The target was the beta-alanine degradation protein BauB: MHGRVGPRGGPMSGPQDRPKAVGTVQVDNERVIVTEWRFAPGAETGQHRHGFDYVVVPMTTGALRLQTPAGEVTSQLVAGQAYYRPAGVEHNVINAHEGECVFVEIEIKPAAGAAGAGGSQ

The starting antibody Fv, numbered sequentially along its heavy (H:) and light (L:) chains, was: VH: EVQLVQSGAEVKKPGESLKISCKGSGYNFEMYYIAWVRQMPGKGLEWMGMIDPFWNVMRYSPSFQGQVTISADKSITTAYLQWSSLKASDTAMYYCARLPSMGGNALDYWGQGTLVTVSS VL: DIVMTQTPLSSPVTLGQPASISCRSSQSLLSSDGNNNLSWLQQRPGQPPRLLIGKASTRASGVPDRFSGSGAGTDFTLKISRVEAEDVGVYYCMQGREAPYTFGGGTKVEIK

Predicted structure:
Amino acid sequence: MHGRVGPRGGPMSGPQDRPKAVGTVQVDNERVIVTEWRFAPGAETGQHRHGFDYVVVPMTTGALRLQTPAGEVTSQLVAGQAYYRPAGVEHNVINAHEGECVFVEIEIKPAAGAAGAGGSQ
Amino acid sequence: EVQLVQSGAEVKKPGESLKISCKGSGYNFEMYYIAWVRQMPGKGLEWMGMIDPFWNVMRYSPSFQGQVTISADKSITTAYLQWSSLKASDTAMYYCARLPSMGGNALDYWGQGTLVTVSS
Amino acid sequence: DIVMTQTPLSSPVTLGQPASISCRSSQSLLSSDGNNNLSWLQQRPGQPPRLLIGKASTRASGVPDRFSGSGAGTDFTLKISRVEAEDVGVYYCMQGREAPYTFGGGTKVEIK
């Protein structure tokens, strides 16, 4: 939800006025941020960039459509089959499933003093 | 140590096909984009496109769309740049470089380059 | 496409003296996360490019502190405080704000 894209130029394909996904923060401490994301059919997060490495834990099985800098991807979520992505991923997430889609997103904060995940090496 | 090691120099004739490679090591290959950059003799740098190995999705610069194919095989941590029919104007140095998904979108590690010479 | 304009084209410098390279973008490189998506690359003769500076001002690992980047939005500067013989080469700015990513035309730094 955070980091709504507005500033990206150029035409967008698909419906223009999608419903918004609902994010509910469940945990926010010095180590992790855990957010439940709930999508009605066709709902979207809006363009955003992740500040931390994160794990996605699907609670439902269905298709997501991701609009990324490298192109559009259809991702098949399977309930209980988690995956990991690095900090800096930028995308808009759209529920391409005909039913509600729900996943839990676990953002992982770096330990105090660790080199930032997004830094150059 | 992060490394990108490219396949060796190629001497080809117009009309021939070619596939050059870029093997990444020392990092989680599928967590970063791999970009391809052309440098024509005596000229600057041109971004050709990139691949996300995690999703297997590619983005091309308009100048290179339809001219080359970018691919990857994440099981051997290798990205590829491929021509179906080379032209003399394809003579150049070709670099692969890693693009973190994180902020700044800088090309942080570079391969050594693959010189491609296309001449009759 | 974001056009990157780099000046000067050539910068002959006396050993030990400063050099300054300018890069201007046709659109702002600032993204909503607060980062300026501008990087500086060095290409020594016969070598691949290497990253010097990311996010406009952050030195890459192993880059000497005589290299510094500054600027925001559309105007950026790379400075070399005291040019050494090993600094000879071509310097490029690059925008990573939106694909297709684009480079400046390059600045050749050489010892006069």

All structures and effects on binding were predictions, obtained by scoring computer-modelled interfaces rather than by measurement.

## Mutant 1

H:p.Tyr33Phe/L:p.Arg97Asn was far inferior by the score to the starting design, which remained the template, the best design so far. H:Tyr33, in CDR-H1, had rested against target Ala70, whereas L:Arg97, in CDR-L3, had no consistent partner. The mutant could not be placed reliably on BauB. The tyrosine hydroxyl may have mattered, but its removal was not separated from the loss of the light-chain charge.

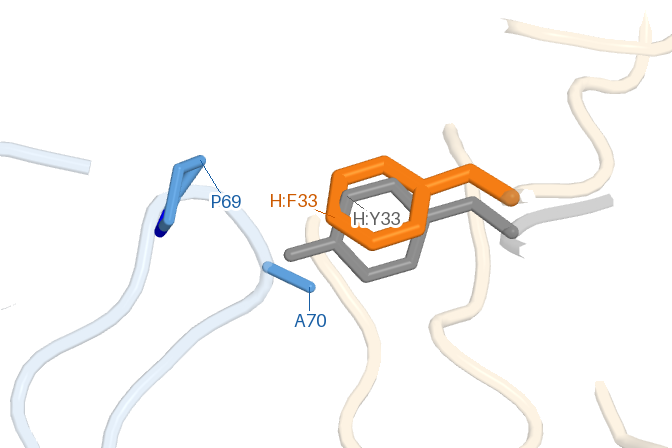
H:p.Tyr33Phe beside target Pro69 and Ala70, with the old side chain in gray, the new one in orange and target residues in blue. Only one of the repeated predictions is pictured each time, with dashes for its possible hydrogen bonds; the description keeps to bonds found in a majority of the models.

## Mutant 2

The pair H:p.Val57Phe/H:p.Met102Trp also scored as far inferior. In the template, H:Val57 of CDR-H2 fitted against target Ala70, Gly71 and Val73, and H:Met102 of CDR-H3 lay on target Ala87 and Gly88. No dependable binding mode emerged. Both sites lay close to the target backbone and plausibly offered little room for aromatic rings.

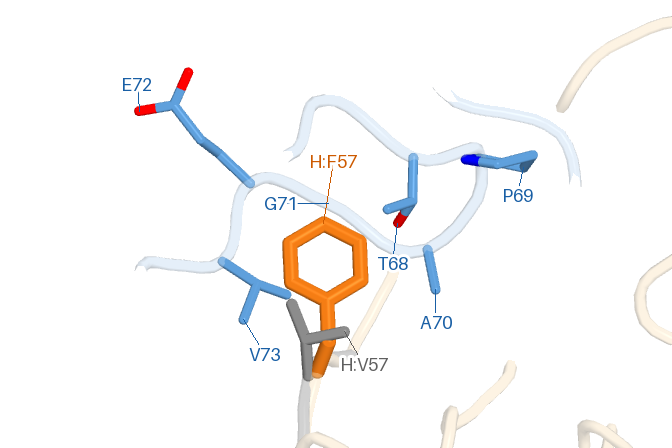
H:p.Val57Phe, superposed on the template pose, with target residues Thr68 to Val73.

## Mutant 3

H:p.Met31Tyr/H:p.Ser101Leu/L:p.Asn37Leu was comparable to the template by the score and was not retained. In CDR-H1, H:Tyr31 kept the methionine's contacts with target Tyr84 and Pro86 but not Arg85. In CDR-H3, H:Leu101 met target Pro86 and Val89, where serine had met Gly88 and Val89. The CDR-L1 substitution removed a marginal contact with target Arg49, and the salt bridge from L:Asp33 to that arginine also disappeared. Gains and losses may have cancelled.

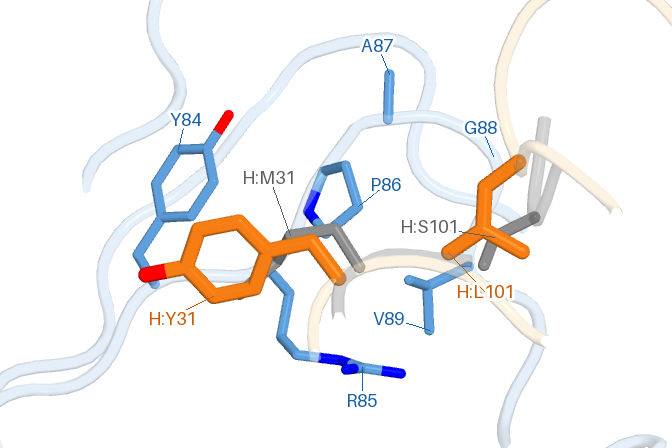
H:p.Ser101Leu/H:p.Met31Tyr with target residues Tyr84 to Val89.

## Mutant 4

With H:p.Asp52Glu/H:p.Ser101Glu/L:p.Tyr101Ile, the design became far inferior by the score. H:Asp52 of CDR-H2 had formed a salt bridge with target Arg85, H:Ser101 had adjoined target Gly88 and Val89, and L:Tyr101 of CDR-L3 had grazed target Pro69. The new arrangement was uncertain. A longer acid might have misaligned the salt bridge, and a carboxylate beside valine might have been costly to bury.

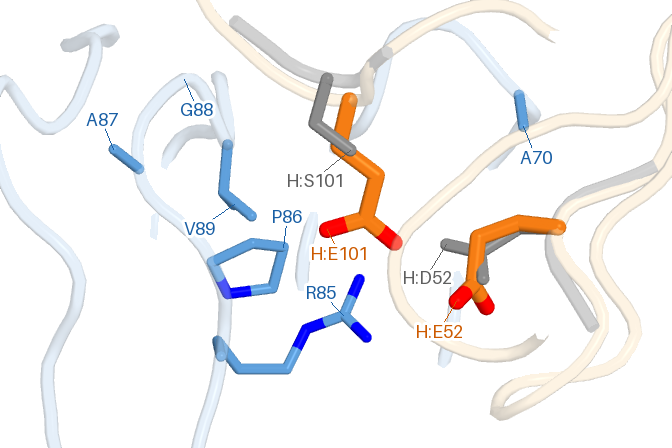
H:p.Ser101Glu/H:p.Asp52Glu, superposed on the template pose, with target Ala70 and Arg85 to Val89.

## Mutant 5

H:p.Met31Tyr/H:p.Met102Gly/H:p.Asn105Tyr was far superior by the score and became the template. Where H:Met102 had leaned on target Ala87 and Gly88, glycine formed a backbone-to-backbone hydrogen bond with Gly88, perhaps because a flexible residue without a side chain let the main chains approach. Further along CDR-H3, H:Asn105 had only brushed target Arg49, whereas the longer tyrosine lay against it and formed a hydrogen bond to it.

H:Tyr31 again contacted target Tyr84 and Pro86 without reaching Arg85. Its presence in the neutral mutant 3 suggested that the gain arose in CDR-H3, although no substitution was tested alone.

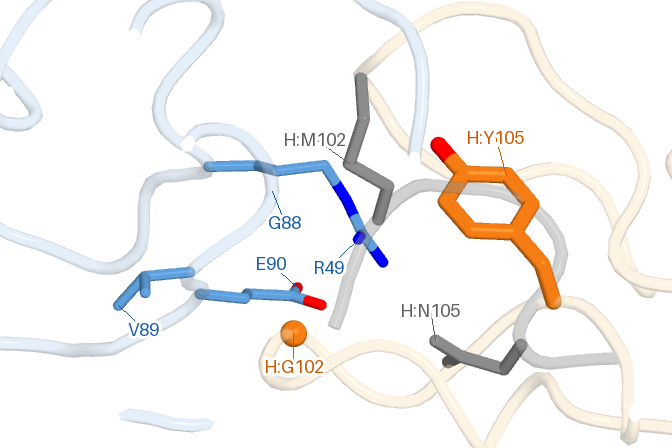
H:p.Met102Gly/H:p.Asn105Tyr with target Arg49, Gly88, Val89 and Glu90, the previous binder superposed on the new pose.

## Mutant 6

Against the new template, H:p.Trp55Met/H:p.Arg98Trp/L:p.Ser32Tyr scored as far inferior. H:Trp55 of CDR-H2 had covered Leu66, Val73 and Ser75 on the target's strands, while neither H:Arg98 in CDR-H3 nor L:Ser32 in CDR-L1 had a stable target contact. Modelling gave no trustworthy complex. Methionine may have been a poor replacement for the broad indole, though the other substitutions could have disturbed their loops.

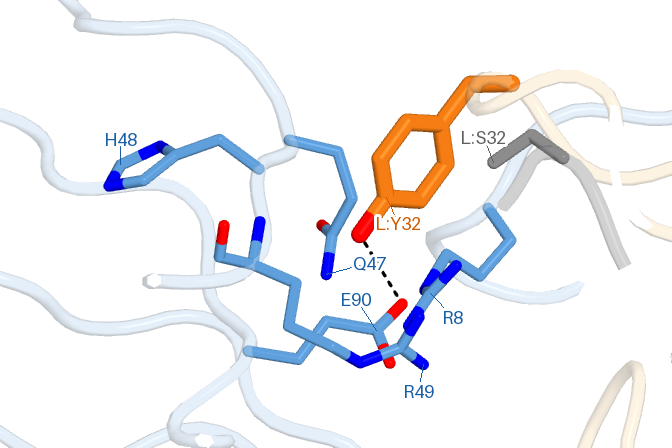
L:p.Ser32Tyr with target Arg8, Gln47, His48, Arg49 and Glu90.

## Mutant 7

H:p.Tyr32Phe/H:p.Phe54Ile was inferior by a wide margin in the score. H:Phe54 of CDR-H2 had sat against target Tyr83 and Arg85, while H:Tyr32 of CDR-H1 made no persistent contact. The mutant's orientation was unresolved. A flat ring suits aromatic and guanidinium neighbours, and branched isoleucine may not have reproduced that fit.

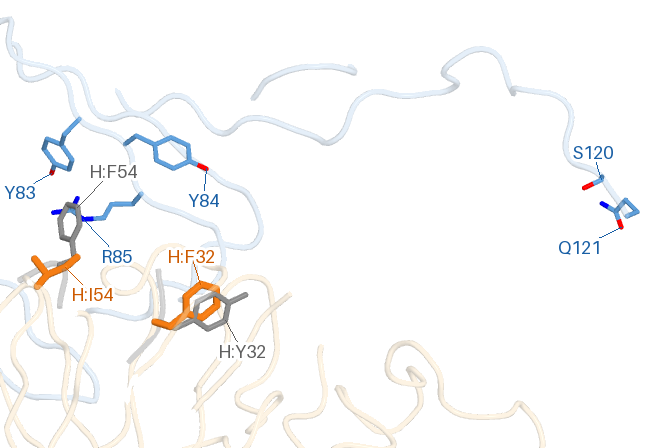
H:p.Phe54Ile/H:p.Tyr32Phe with target Tyr83 to Arg85, Ser120 and Gln121.

## Mutant 8

By the score, H:p.Trp55Tyr/H:p.Gly102Phe was far inferior. The smaller H:Tyr55 still reached target Leu66 and Val73 but lost Ser75. H:Phe102 rested on target Ala87 and Gly88, much as methionine had, in place of glycine's backbone hydrogen bond. Reduced coverage of the strands, the missing bond, or both could have been responsible.

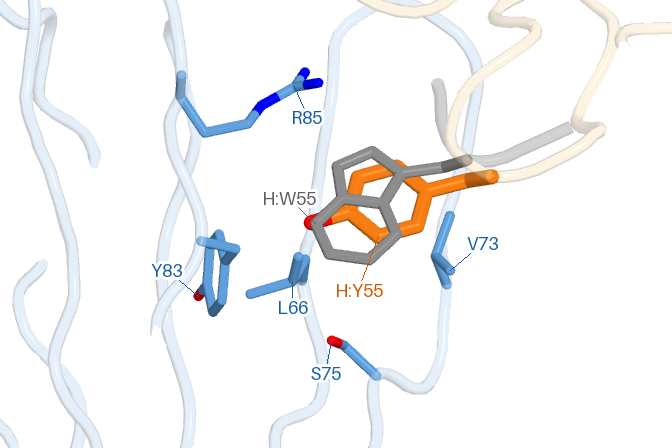
H:p.Trp55Tyr with target Leu66, Val73, Ser75, Tyr83 and Arg85.

## Mutant 9

The combination H:p.Tyr32Ile/H:p.Gly104Pro/H:p.Tyr105Asn proved far inferior by the score. Returning H:Tyr105 to asparagine removed its packing and hydrogen bond with target Arg49, and proline lost the faint contact of H:Gly104 with the same residue. H:Ile32, like the tyrosine before it, had no regular partner. Disengagement from target Arg49 was a plausible cause, although proline might also have constrained CDR-H3.

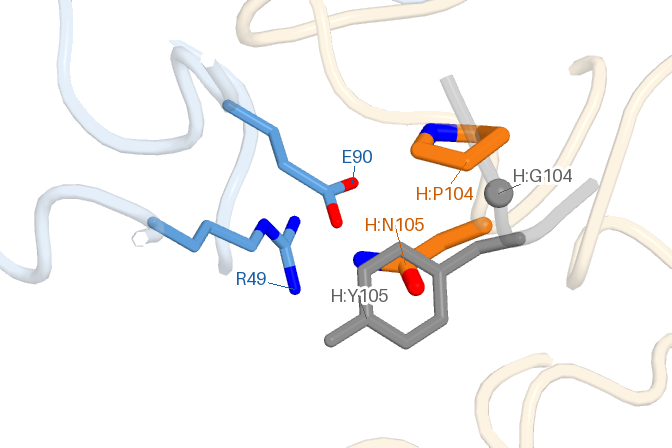
H:p.Tyr105Asn/H:p.Gly104Pro with target Arg49 and Glu90.

## Mutant 10

H:p.Trp55His/H:p.Arg59Trp/H:p.Ser101Gln likewise scored as far inferior. In the template, H:Arg59 of CDR-H2 hydrogen-bonded to the backbone of target Pro69 and Ala70, H:Trp55 covered the patch around target Leu66 and Val73, and H:Ser101 touched target Val89. No convincing placement was found. Histidine offered less nonpolar surface than the indole, and tryptophan lacked arginine's flexible reach, so either could have contributed.

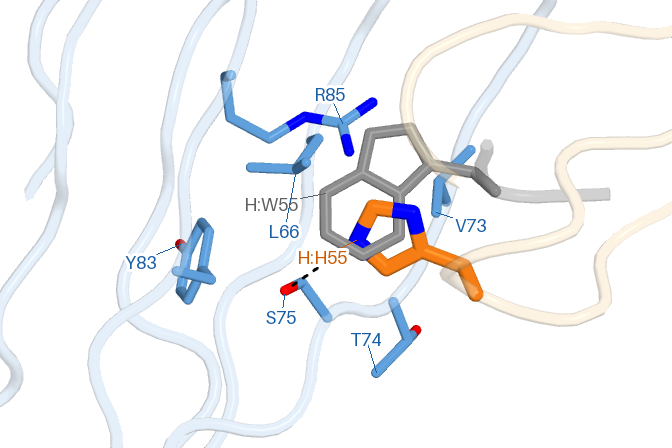
H:p.Trp55His with target Leu66, Val73 to Ser75, Tyr83 and Arg85.

## Mutant 11

Introducing H:p.Asp52Gly/H:p.Phe54Trp/H:p.Gly104His gave a far inferior score. In this template H:Asp52 only skimmed target Ala70 and Arg85, as H:Gly104 did target Arg49, while H:Phe54 lay against target Tyr83 and Arg85. The new contacts could not be assigned with confidence. The larger ring may have crowded its site, and adding or removing glycine may have reshaped either loop.

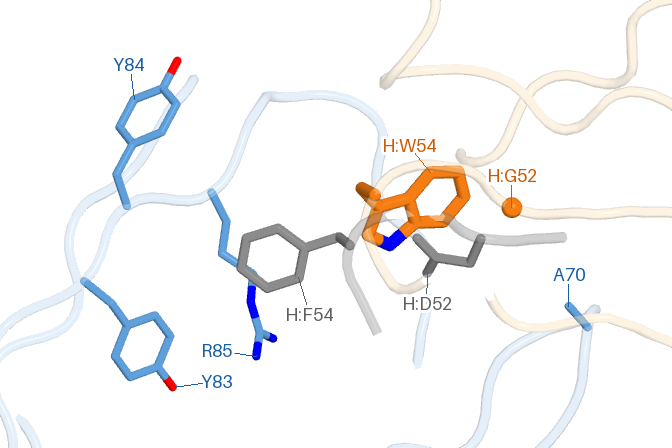
H:p.Phe54Trp/H:p.Asp52Gly with target Ala70 and Tyr83 to Arg85.

## Mutant 12

H:p.Phe54Trp/H:p.Val57Tyr/H:p.Met58Glu, confined to CDR-H2, was far inferior by the score. It enlarged both H:Phe54, beside target Tyr83 and Arg85, and H:Val57, beside target Ala70, Gly71 and Val73, and placed a charge where H:Met58 had scarcely reached target Ala70. The complex was poorly defined. Together with mutants 2 and 11, this suggested little tolerance for extra bulk here.

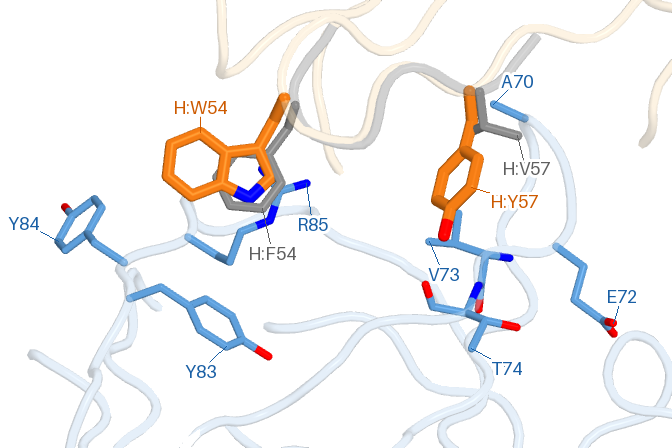
H:p.Val57Tyr/H:p.Phe54Trp, superposed on the template pose, with target Ala70, Glu72 to Thr74 and Tyr83 to Arg85.

## Mutant 13

The score placed H:p.Tyr32Arg/L:p.Tyr101Asn as far inferior to the template. H:Tyr32 had lacked a lasting target contact and L:Tyr101 had only grazed target Pro69, yet the mutant had no reliable pose. The contacts did not explain this result.

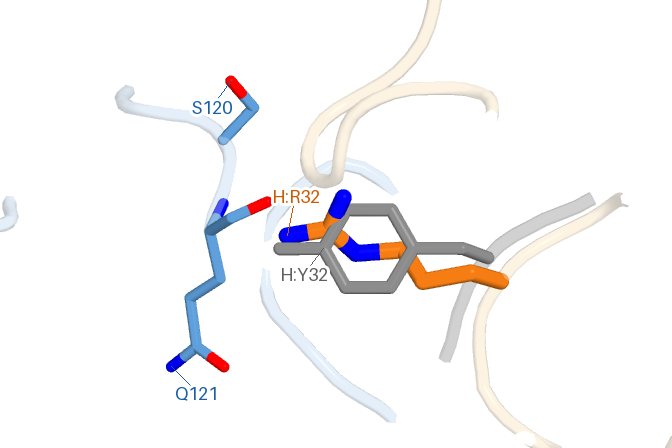
H:p.Tyr32Arg, superposed on the template pose, with target Ser120 and Gln121.

## Mutant 14

H:p.Tyr31Met/H:p.Tyr33Phe/H:p.Arg59Leu was greatly inferior by the score. H:Tyr31 had contacted target Tyr84 and Pro86, while H:Tyr33 and H:Arg59 had both rested on target Ala70. The mutant's position remained uncertain, but a leucine side chain could not have replaced arginine's hydrogen bond to the backbone of target Pro69. The hydroxyl of H:Tyr33, also removed in mutant 1, was another candidate.

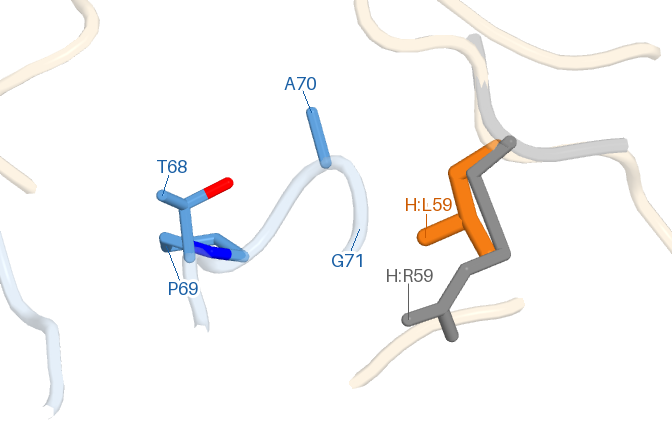
H:p.Arg59Leu with target residues Thr68 to Gly71.

## Mutant 15

H:p.Ser101Leu/H:p.Gly103Asp was superior by the score and was carried forward as the template. H:Leu101 extended serine's contact with target Val89 to include Pro86, matching a nonpolar side chain to a nonpolar surface. H:Gly103 had hardly reached target Arg49 and Pro69, whereas aspartate lay against Arg49 and formed a salt bridge with it.

H:Tyr105 left target Arg49 to rest on Pro69 and hydrogen-bond to Glu90, and H:Glu30 gained a backbone hydrogen bond to target Arg85. The new charge pair may have freed the tyrosine for other partners, but the contributions of the two substitutions were not separated.

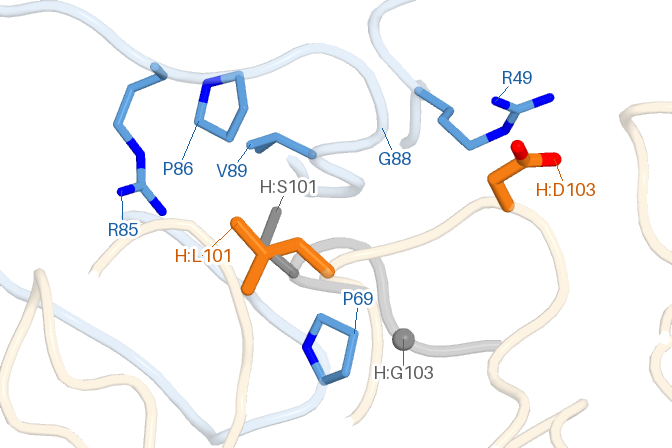
H:p.Ser101Leu/H:p.Gly103Asp with target Arg49, Pro69, Arg85, Pro86, Gly88 and Val89.

## Mutant 16

Relative to this template, H:p.Phe54Leu/H:p.Val57Ile/H:p.Asp103Phe was inferior by the score. H:Leu54 lost target Tyr83 and only brushed Arg85, while H:Ile57 kept target Ala70 and Gly71 but lost Val73. H:Phe103 met target Gly118 instead of pairing with Arg49.

The binder also shifted, breaking the bonds from H:Glu30 and H:Asp52 to target Arg85 and parting H:Trp55 from target Tyr83. New contacts from H:Leu101, H:Gly102 and H:Tyr105 to target Gly88, Ala87 and Arg49, respectively, apparently did not compensate.

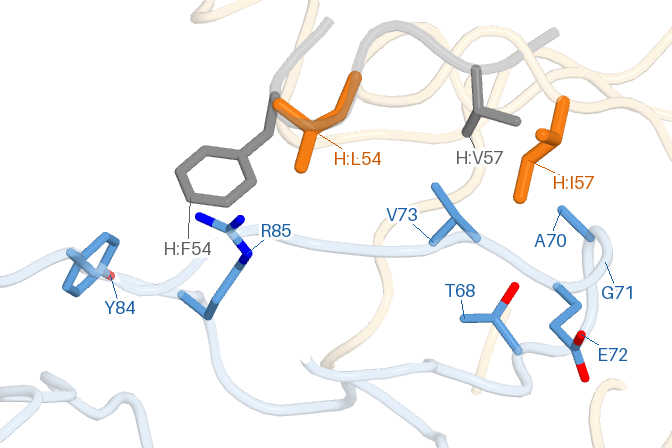
H:p.Val57Ile/H:p.Phe54Leu with target Thr68, Ala70 to Val73, Tyr84 and Arg85.

## Mutant 17

H:p.Phe54Leu/H:p.Tyr105Arg scored as far inferior. It removed the ring facing target Tyr83 and Arg85 along with the ring contacting target Pro69 and Glu90, and no credible pose resulted. Although arginine could in principle have paired with Glu90, it would have sacrificed aromatic packing and might have been repelled by target Arg49.

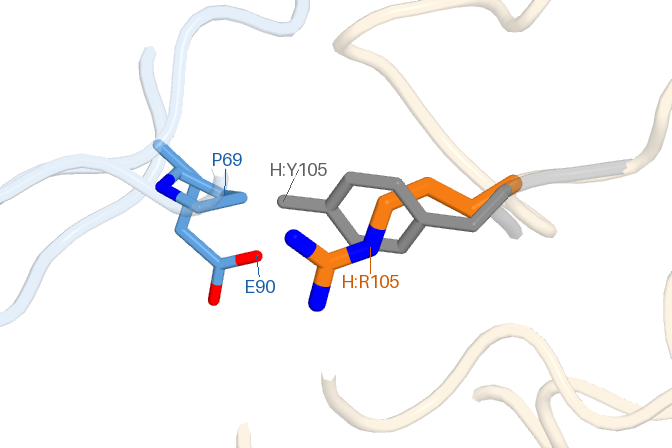
H:p.Tyr105Arg, superposed on the template pose, with target Pro69 and Glu90.

## Preferences of the BauB surface

Mutant 15 was the best design overall, far superior to the start by the score, and its interface was predicted with moderate confidence. It carried H:p.Met31Tyr/H:p.Ser101Leu/H:p.Met102Gly/H:p.Gly103Asp/H:p.Asn105Tyr.

Its sequence was: VH: EVQLVQSGAEVKKPGESLKISCKGSGYNFEYYYIAWVRQMPGKGLEWMGMIDPFWNVMRYSPSFQGQVTISADKSITTAYLQWSSLKASDTAMYYCARLPLGDGYALDYWGQGTLVTVSS VL: DIVMTQTPLSSPVTLGQPASISCRSSQSLLSSDGNNNLSWLQQRPGQPPRLLIGKASTRASGVPDRFSGSGAGTDFTLKISRVEAEDVGVYYCMQGREAPYTFGGGTKVEIK

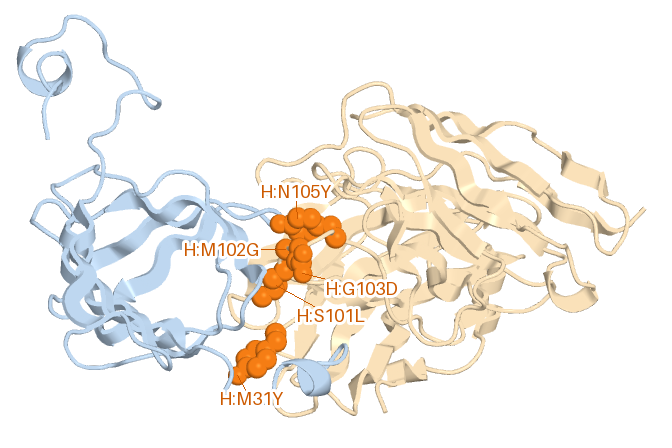
The final complex, with BauB in pale blue, the binder in pale orange and side chains differing from the start as orange spheres.

Because substitutions were always combined, preferences at single positions remained inferences. The predictions favored an interface carried mainly by the heavy chain, with CDR-H2 intact. This meant a broad indole at H:Trp55 over target Leu66, Val73, Ser75 and Tyr83, a phenyl ring at H:Phe54 against target Tyr83 and Arg85, and a compact H:Val57 beside target Ala70, Gly71 and Val73. H:Arg59 supplied hydrogen bonding to the target's Pro69–Ala70 loop, with packing from H:Tyr33 and H:Met50.

They also favored short acidic side chains opposite the target's arginines: H:Asp52 for Arg85, and H:Asp103 with L:Asp33 for Arg49. In CDR-H3, the preferred combination placed nonpolar H:Leu101 on target Pro86 and Val89, H:Gly102 against the backbone of target Gly88, and the hydroxyl-bearing ring of H:Tyr105 by target Pro69 and Glu90. The predictions disfavored combinations that shrank H:Trp55, replaced H:Phe54 or H:Arg59, enlarged H:Val57 or H:Gly102, disturbed the salt bridges, or replaced tyrosines in and around the interface, even those with little direct contact.